# Designing a minibinder against the phosphatase YwlE

The target was the low molecular weight protein-tyrosine-phosphatase YwlE from Bacillota.

Target sequence: MNILFICTGNTCRSPMAEGILKTIAAQKGLDIRVKSAGIFADNGSGASINAISSMKDIGIDIKNHSSQAVTKEIIEESDLILTMTGSHKDILVSNYPDKIYKIFSLNEYAFGKEVDIKDPYGGDKHFYDMARDEIMHAIKKIYQHI

Starting binder sequence: GPEALIERILADPDNARFFIDYLRKVAERVRDPEVAADIRRLRELFRRAAAGDRSVDRREQLGYFKRFLAGR

A model of the two together, with the target as the first chain:
């Protein structure tokens, strides 16, 4: 089962989501492969300092994250694609309309709600902690059904 | 790279509109007024380029874009 998390730059929200699900999969012995990408990522960037710090607070290490752009290849190899926002979903579906069946926003997939994971960029660490907690909440809802 | 990423964003009107709106939202959340001003300038350069303004200084656009990417 190949899971792909999507945000804009692949340096804040989607690396945190990737780290959370990878950790849960390891702890629960789930046969899940997890990646993340950005719609407008510059390849090879690290996760933001606040994302790294926020994840460290819950014992998850994402220091080695390297950003990557979404490509047709990573979309095709993924079984489920989870976006941080409805706008991310909409632009992916616009670019890959035949893949709509596997593209959902995270809170839509978890709770049936069109509620976005807010972008923490430009805020202090507290905003990253809030985004992390929202992402964790949604992933804990869904990981048994992936 | 950053140059290729600018071209990819501008090549598709839907991608350009999404990115321009994304920069607006980020500028509204940024606490540092100098960083917010840089992001607003970057947004204006992208908006003008997407509208077909050939007078946009691409070196200036790239400079602001690289700072934006580094600050994430």
């Amino acid at each position: 089962m190949n899971i792909l998390f999507i945000c804009t730059g692949n340096t804040c929200r989607s690396p945190m989501a990737e780290g959370i699900l990878k950790t849960i999969a390891a702890q629960k012995g789930l046969d899940i492969r997890v990646k993340s990408a950005g719609i407008f990522a510059d390849n090879g960037s690290g996760a933001s300092i606040n994302a790294i710090s926020s994840m460290k607070d819950i014992g998850i290490d994402i220091k080695n994250h390297s950003s990557q752009a979404v490509t047709k290849e990573i979309i095709e190899e993924s079984d489920l694609i989870l976006t941080m926002t409805g706008s991310h979903k909409d632009i992916l579906v616009s670019n890959y309309p035949d893949k709509i069946y596997k593209i959902f926003s995270l809170n839509e997939y978890a709770f049936g709600k069109e509620v976005d994971i807010k972008d923490p960029y430009g805020g202090d660490k507290h905003f990253y902690d809030m985004a992390r907690d929202e992402i964790m909440h949604a992933i804990k809802k869904i990981y048994q059904h992936i | 790279g950053p140059e290729a990423l600018i071209e990819r964003i501008l090549a598709d009107p839907d991608n350009a509109r999404f990115f321009i709106d994304y920069l607006r939202k980020v500028a509204e959340r940024v606490r540092d007024p100098e960083v917010a001003a840089d992001i607003r300038r970057l947004r204006e350069l992208f908006r003008r380029a997407a509208a077909g303004d050939r007078s946009v200084d691409r070196r200036e656009q790239l400079g602001y874009f690289k700072r934006f990417l580094a600050g994430r």

All structures and binding effects described here are computational predictions, not laboratory measurements.

## The binder's ends and second helix

The first variant changed G to M at position 1 and R to K at position 72. The binder's predicted grip was thereby loosened relative to the starting design, which remained the baseline. Its G1 had grazed target D42, and its R72 had rested against target G9 and Y121. The variant could not be placed reliably on the target, and neither substitution could be singled out.

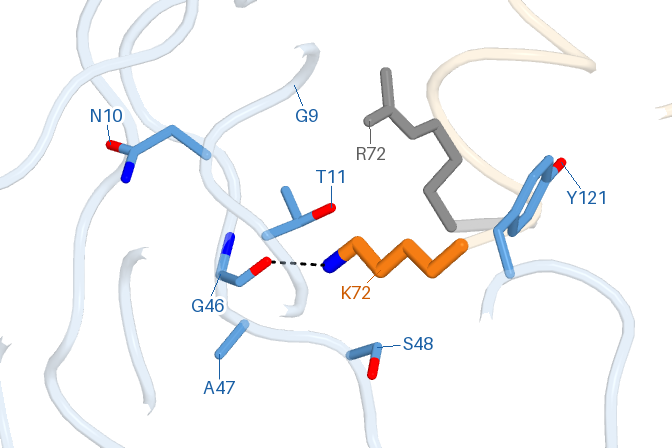
R to K at position 72 near target G9, T11 and Y121, with the old side chain gray, the new one orange and target residues blue. Only one of the repeated predictions is pictured each time, with dashes for its possible hydrogen bonds; the text counts only contacts that most of the models share.

The variant with Y to L at position 22, in helix 2, was a worse predicted binder than the baseline. The tyrosine had lain against target T8. Leucine is shorter, branched and lacks a hydroxyl, but without a dependable model of this complex the cause stayed unclear.

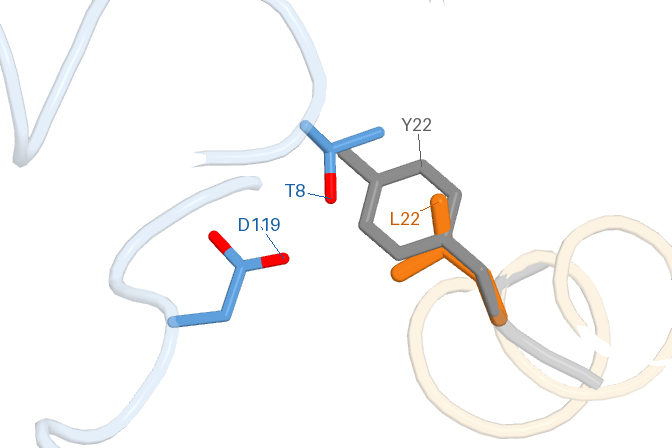
Y to L at position 22, with target T8 and D119.

The form with N to K at position 15, also in helix 2, performed worse than the baseline in the predictions. The asparagine had touched target F40. No clear binding arrangement emerged, perhaps because a long, charged side chain suited this snug site poorly.

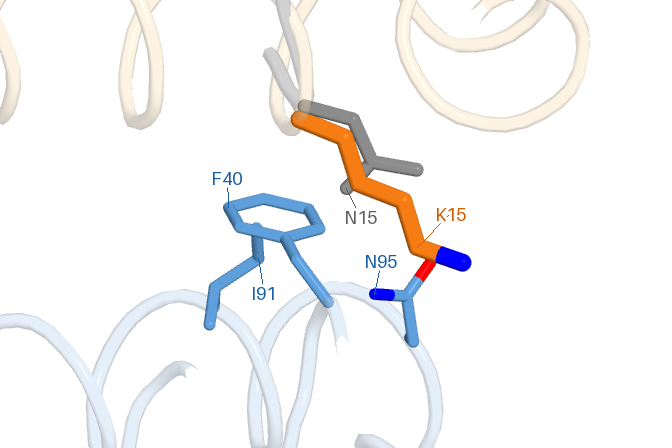
N to K at position 15, with target F40, I91 and N95.

## Around target T11 and Y121

With V to T at position 26 and R to Q at position 72, the binder was predicted to associate more readily, and both substitutions entered the baseline. Threonine, shaped much like valine, kept helix 2 against target Y121. Glutamine gave up arginine's contact with target G9, stayed on Y121 and hydrogen-bonded to T11. The backbone of binder F68 also gained a hydrogen bond to target Y121. A neutral amide may suit this phosphate-binding loop better than a positive charge, although the substitutions were not tested separately.

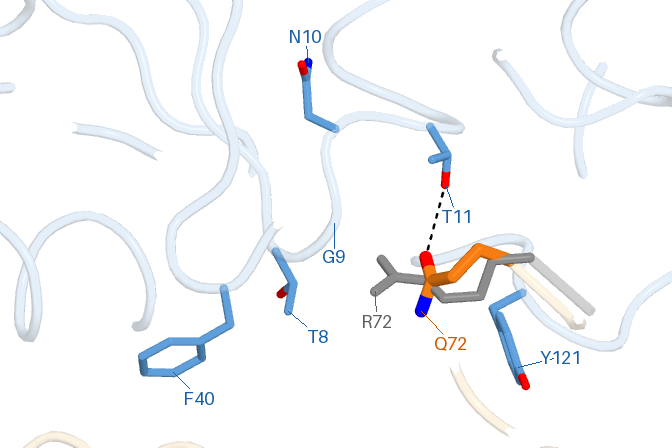
R to Q at position 72, with target G9, T11 and Y121.

Given R to K at position 29 and Q to M at position 72, the binder was computed to perform about like the baseline, so neither was kept. At the end of helix 2, lysine preserved arginine's salt bridge and hydrogen bond with target D119 but lost the bond to the Y121 backbone. Methionine traded glutamine's bond to target T11 for packing against T8 and G9, which may have compensated.

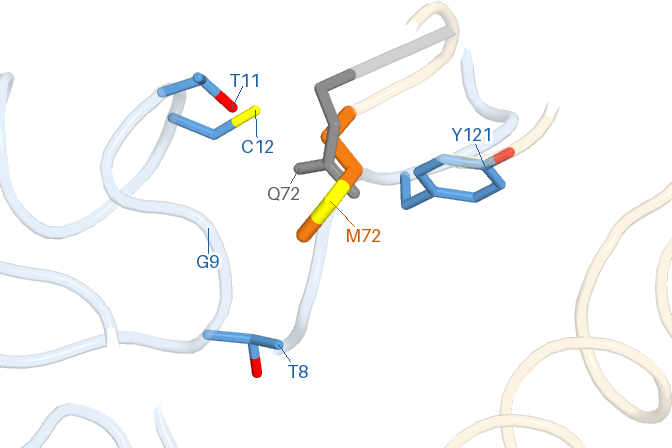
Q to M at position 72, with target T8, G9, T11 and Y121.

## Around target F40 and I91

The binder was next altered by L to F at position 5 and Y to K at position 22. Its predicted grip was greatly loosened. In the baseline, L5 in helix 1 sat against target F40 and D42, while Y22 touched T8 and hydrogen-bonded to D119. The variant had no trustworthy placement; added bulk at position 5, charge at position 22, or both could have been responsible.

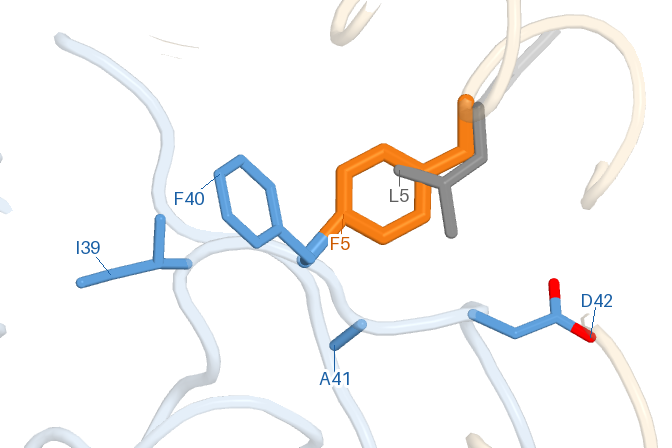
L to F at position 5, with target F40, A41 and D42.

The variant with D to G at position 14, early in helix 2, was predicted to be about as good a binder as the baseline and was not adopted. Aspartate had hydrogen-bonded to target S94, whereas glycine only brushed I91. That bond therefore seemed to contribute little.

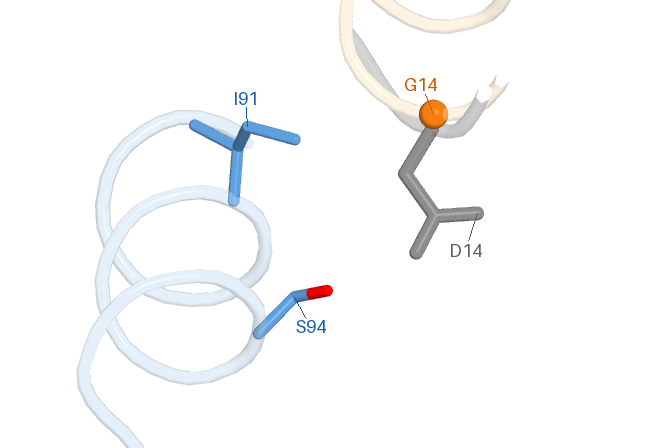
D to G at position 14, with target I91 and S94.

The form with L to V at position 5 performed better in the predictions and became the baseline. Valine met the same target residues as leucine, F40 and D42. The smaller hydrophobic side chain may have let helix 1 settle more comfortably, but the contacts themselves did not explain the gain.

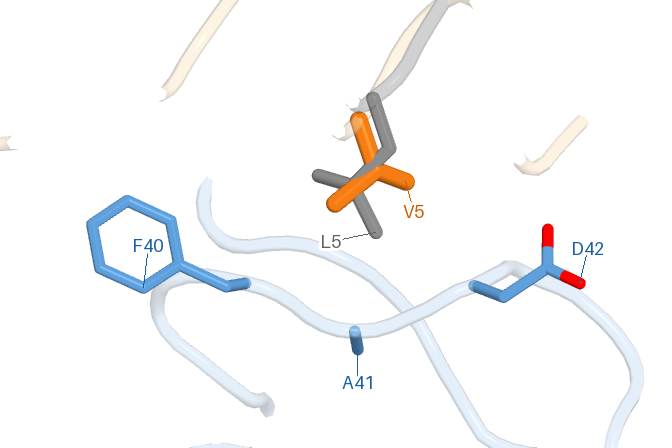
L to V at position 5, with target F40, A41 and D42.

With F to A at position 18, in helix 2, the binder was predicted to associate less readily than the baseline. The ring had spanned target F40, S87, H88 and I91; alanine reached only I91. Binder N15 and T26 also lost their packing on the target. New contacts, including hydrogen bonds from binder Y22 to target T8 and R13, apparently could not make up for the emptied space.

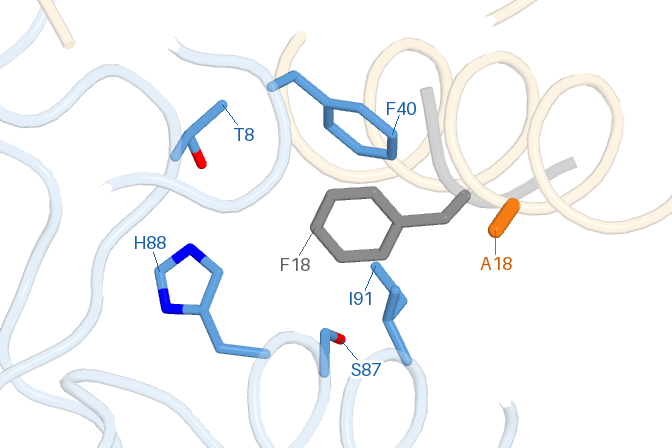
F to A at position 18, with target F40, S87, H88 and I91.

## Beside target T8

Carrying Y to M at position 22 and F to L at position 65, the binder was computed to outperform the baseline, and both substitutions were retained. Methionine stayed against target T8 but lost tyrosine's hydrogen bond to D119. Position 65, in helix 4, had no consistent target contact before or after. The backbones of binder L69 and A70 gained hydrogen bonds to target T11 and binder V35 reached Y121, while binder F68 lost its backbone bond to Y121. Flexible, uncharged methionine may have fitted where leucine and lysine had not, or L65 may have repositioned helix 4.

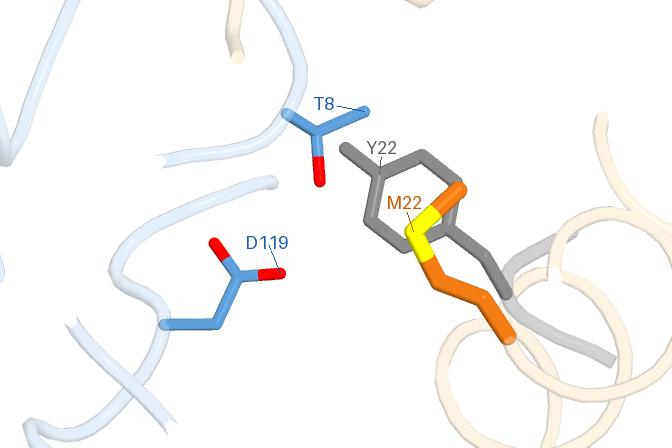
Y to M at position 22, with target T8 and D119.

## The surface from target F40 to H88

The binder was then altered by N to L at position 15 and F to A at position 18. Its predicted grip was loosened. Leucine still touched target F40 but could not reproduce the hydrogen bond that asparagine made to target N95. Alanine again reached only target I91. Since that substitution had already been unfavorable alone, leucine's own effect was uncertain.

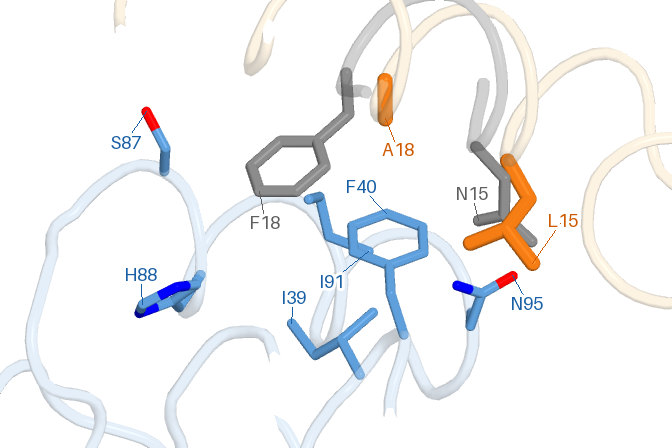
N to L at position 15 and F to A at position 18, with target F40, H88, I91 and N95.

The variant with G to N at position 1 and F to L at position 18 was a far worse predicted binder than the baseline. Residue 1 went from grazing target D42 to bonding with it through its backbone. Leucine lay against target D90 and I91, having lost F40, S87 and H88. The missing ring was the likelier cause, though it was not isolated here.

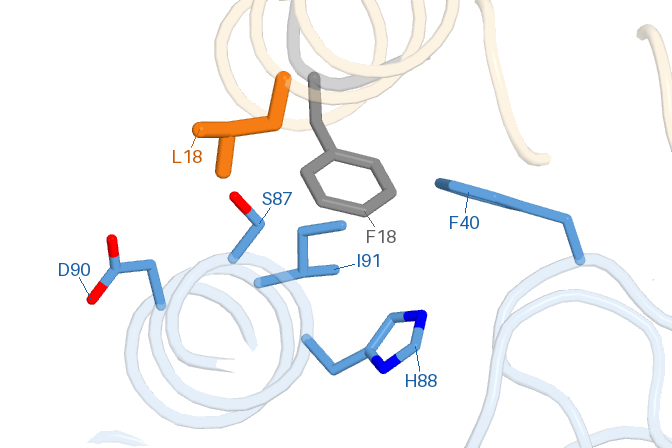
F to L at position 18, with target F40, S87, H88, D90 and I91.

The form with G to H at position 1 and F to Y at position 18 performed worse than the baseline in the predictions. Histidine, like glycine, hardly met target D42. Tyrosine kept only target I91 from phenylalanine's partners. Aromatic character alone thus seemed insufficient; the hydroxyl at the ring's tip may have been hard to accommodate.

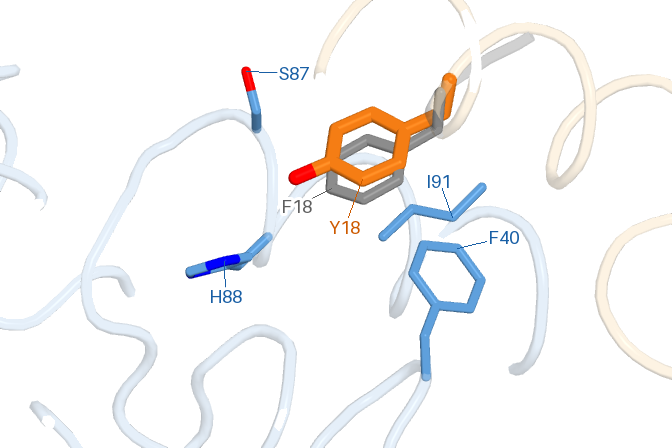
F to Y at position 18, with target F40, S87, H88 and I91.

## Helices 3 and 4 at target Y121

With I to L at position 39 and F to E at position 68, the binder was predicted to associate far less readily than the baseline. Both original residues, in helices 3 and 4 respectively, had pressed against target Y121. No convincing complex was obtained. Putting a charge into this hydrophobic cluster was plausibly more disruptive than exchanging isoleucine for its isomer.

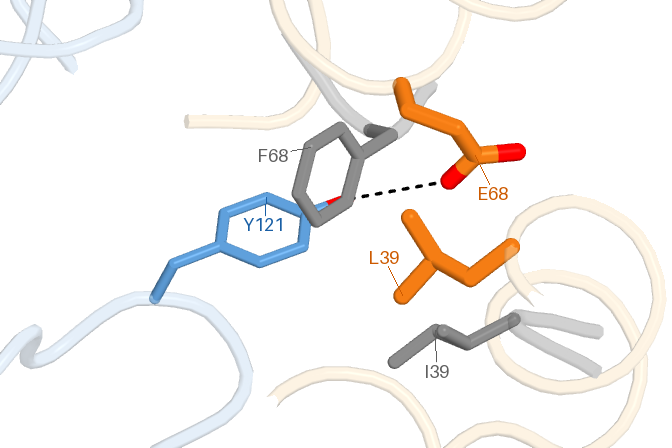
F to E at position 68 and I to L at position 39, with target Y121.

Given N to F at position 15 and G to W at position 71, the binder was computed to fall far short of the baseline. Asparagine had touched target F40 and bonded to N95, while the glycine, ending helix 4, had skimmed target T11, C12, Y121 and Y128. The variant's position on the target was unresolved, and either large ring could have crowded the interface.

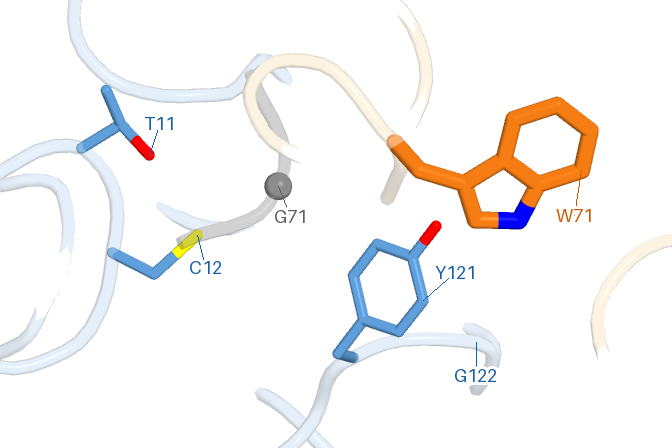
G to W at position 71, laid onto the baseline's pose, with target T11, C12, Y121 and G122.

## The target helix bearing S87 and S94

The binder was altered by D to N at position 14. Its predicted grip stayed about the same, and the baseline was unchanged. Asparagine kept the hydrogen bond to target S94, suggesting that the negative charge mattered little.

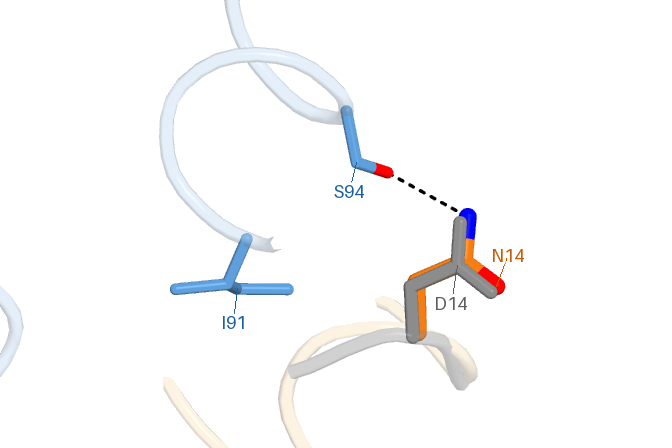
D to N at position 14, with target I91 and S94.

The variant with F to W at position 18 was a better predicted binder and became the baseline. Tryptophan retained contact with target F40, S87, H88 and I91 and added hydrogen bonding to S87, including its backbone. Binder D14 lost its bond to target S94, and binder M22 left target T8. The indole probably succeeded by combining a broad flat face with an NH donor, preserving packing that alanine, leucine and tyrosine had all lost.

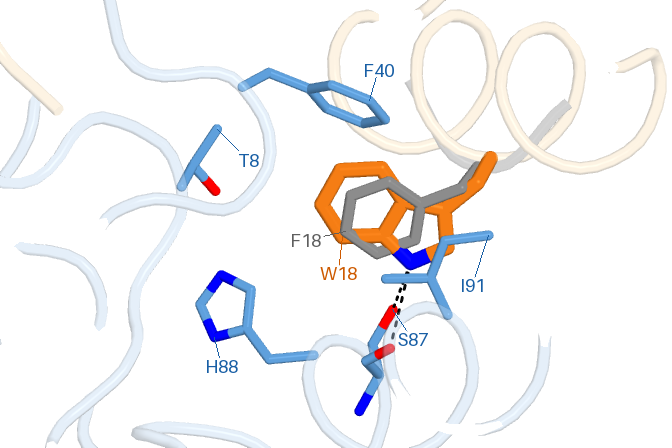
F to W at position 18, with target F40, S87, H88 and I91.

## What the target wants

That last variant was the best overall, predicted to bind far better than the starting design through a confidently modelled interface. It carried V5, W18, M22, T26, L65 and Q72.

Final binder sequence: GPEAVIERILADPDNARWFIDMLRKTAERVRDPEVAADIRRLRELFRRAAAGDRSVDRREQLGYLKRFLAGQ

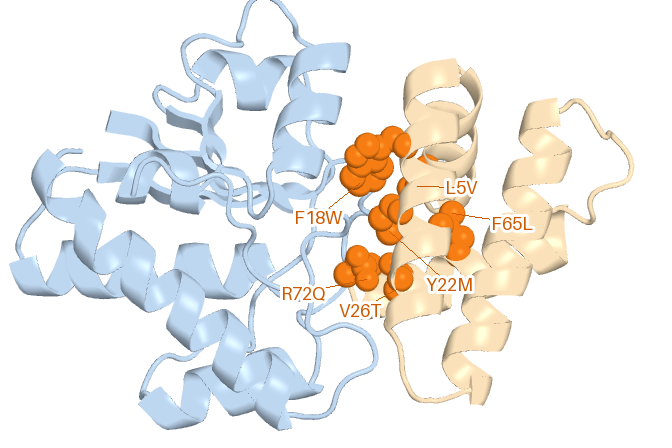
The final complex, with the target pale blue, the binder pale orange and side chains that differ from the start as orange spheres.

The predictions favored surrounding target F40 with binder V5, R8, I9, N15, W18 and F19. Position 18 did best with tryptophan, which also bonded to target S87; position 5 with small, hydrophobic valine; and position 15 with asparagine, which bonded to target N95.

Target Y121 anchored the other side, enclosed by binder T26 and the hydrophobic V30, V35, I39 and F68. Beside it, a positive side chain at binder position 29 paired with target D119. The backbones of binder L69, A70 and Q72 hydrogen-bonded to the target's G9–T11 loop. Uncharged glutamine or methionine appeared suitable at position 72, as did methionine at position 22, while position 14 was tolerant.

The predictions argued against lysine at position 15, leucine at position 22 and alanine at position 18. On weaker evidence from paired substitutions, they also disfavored leucine or tyrosine at position 18, lysine at position 22, a negative charge at position 68, and bulky rings at positions 5, 15 and 71.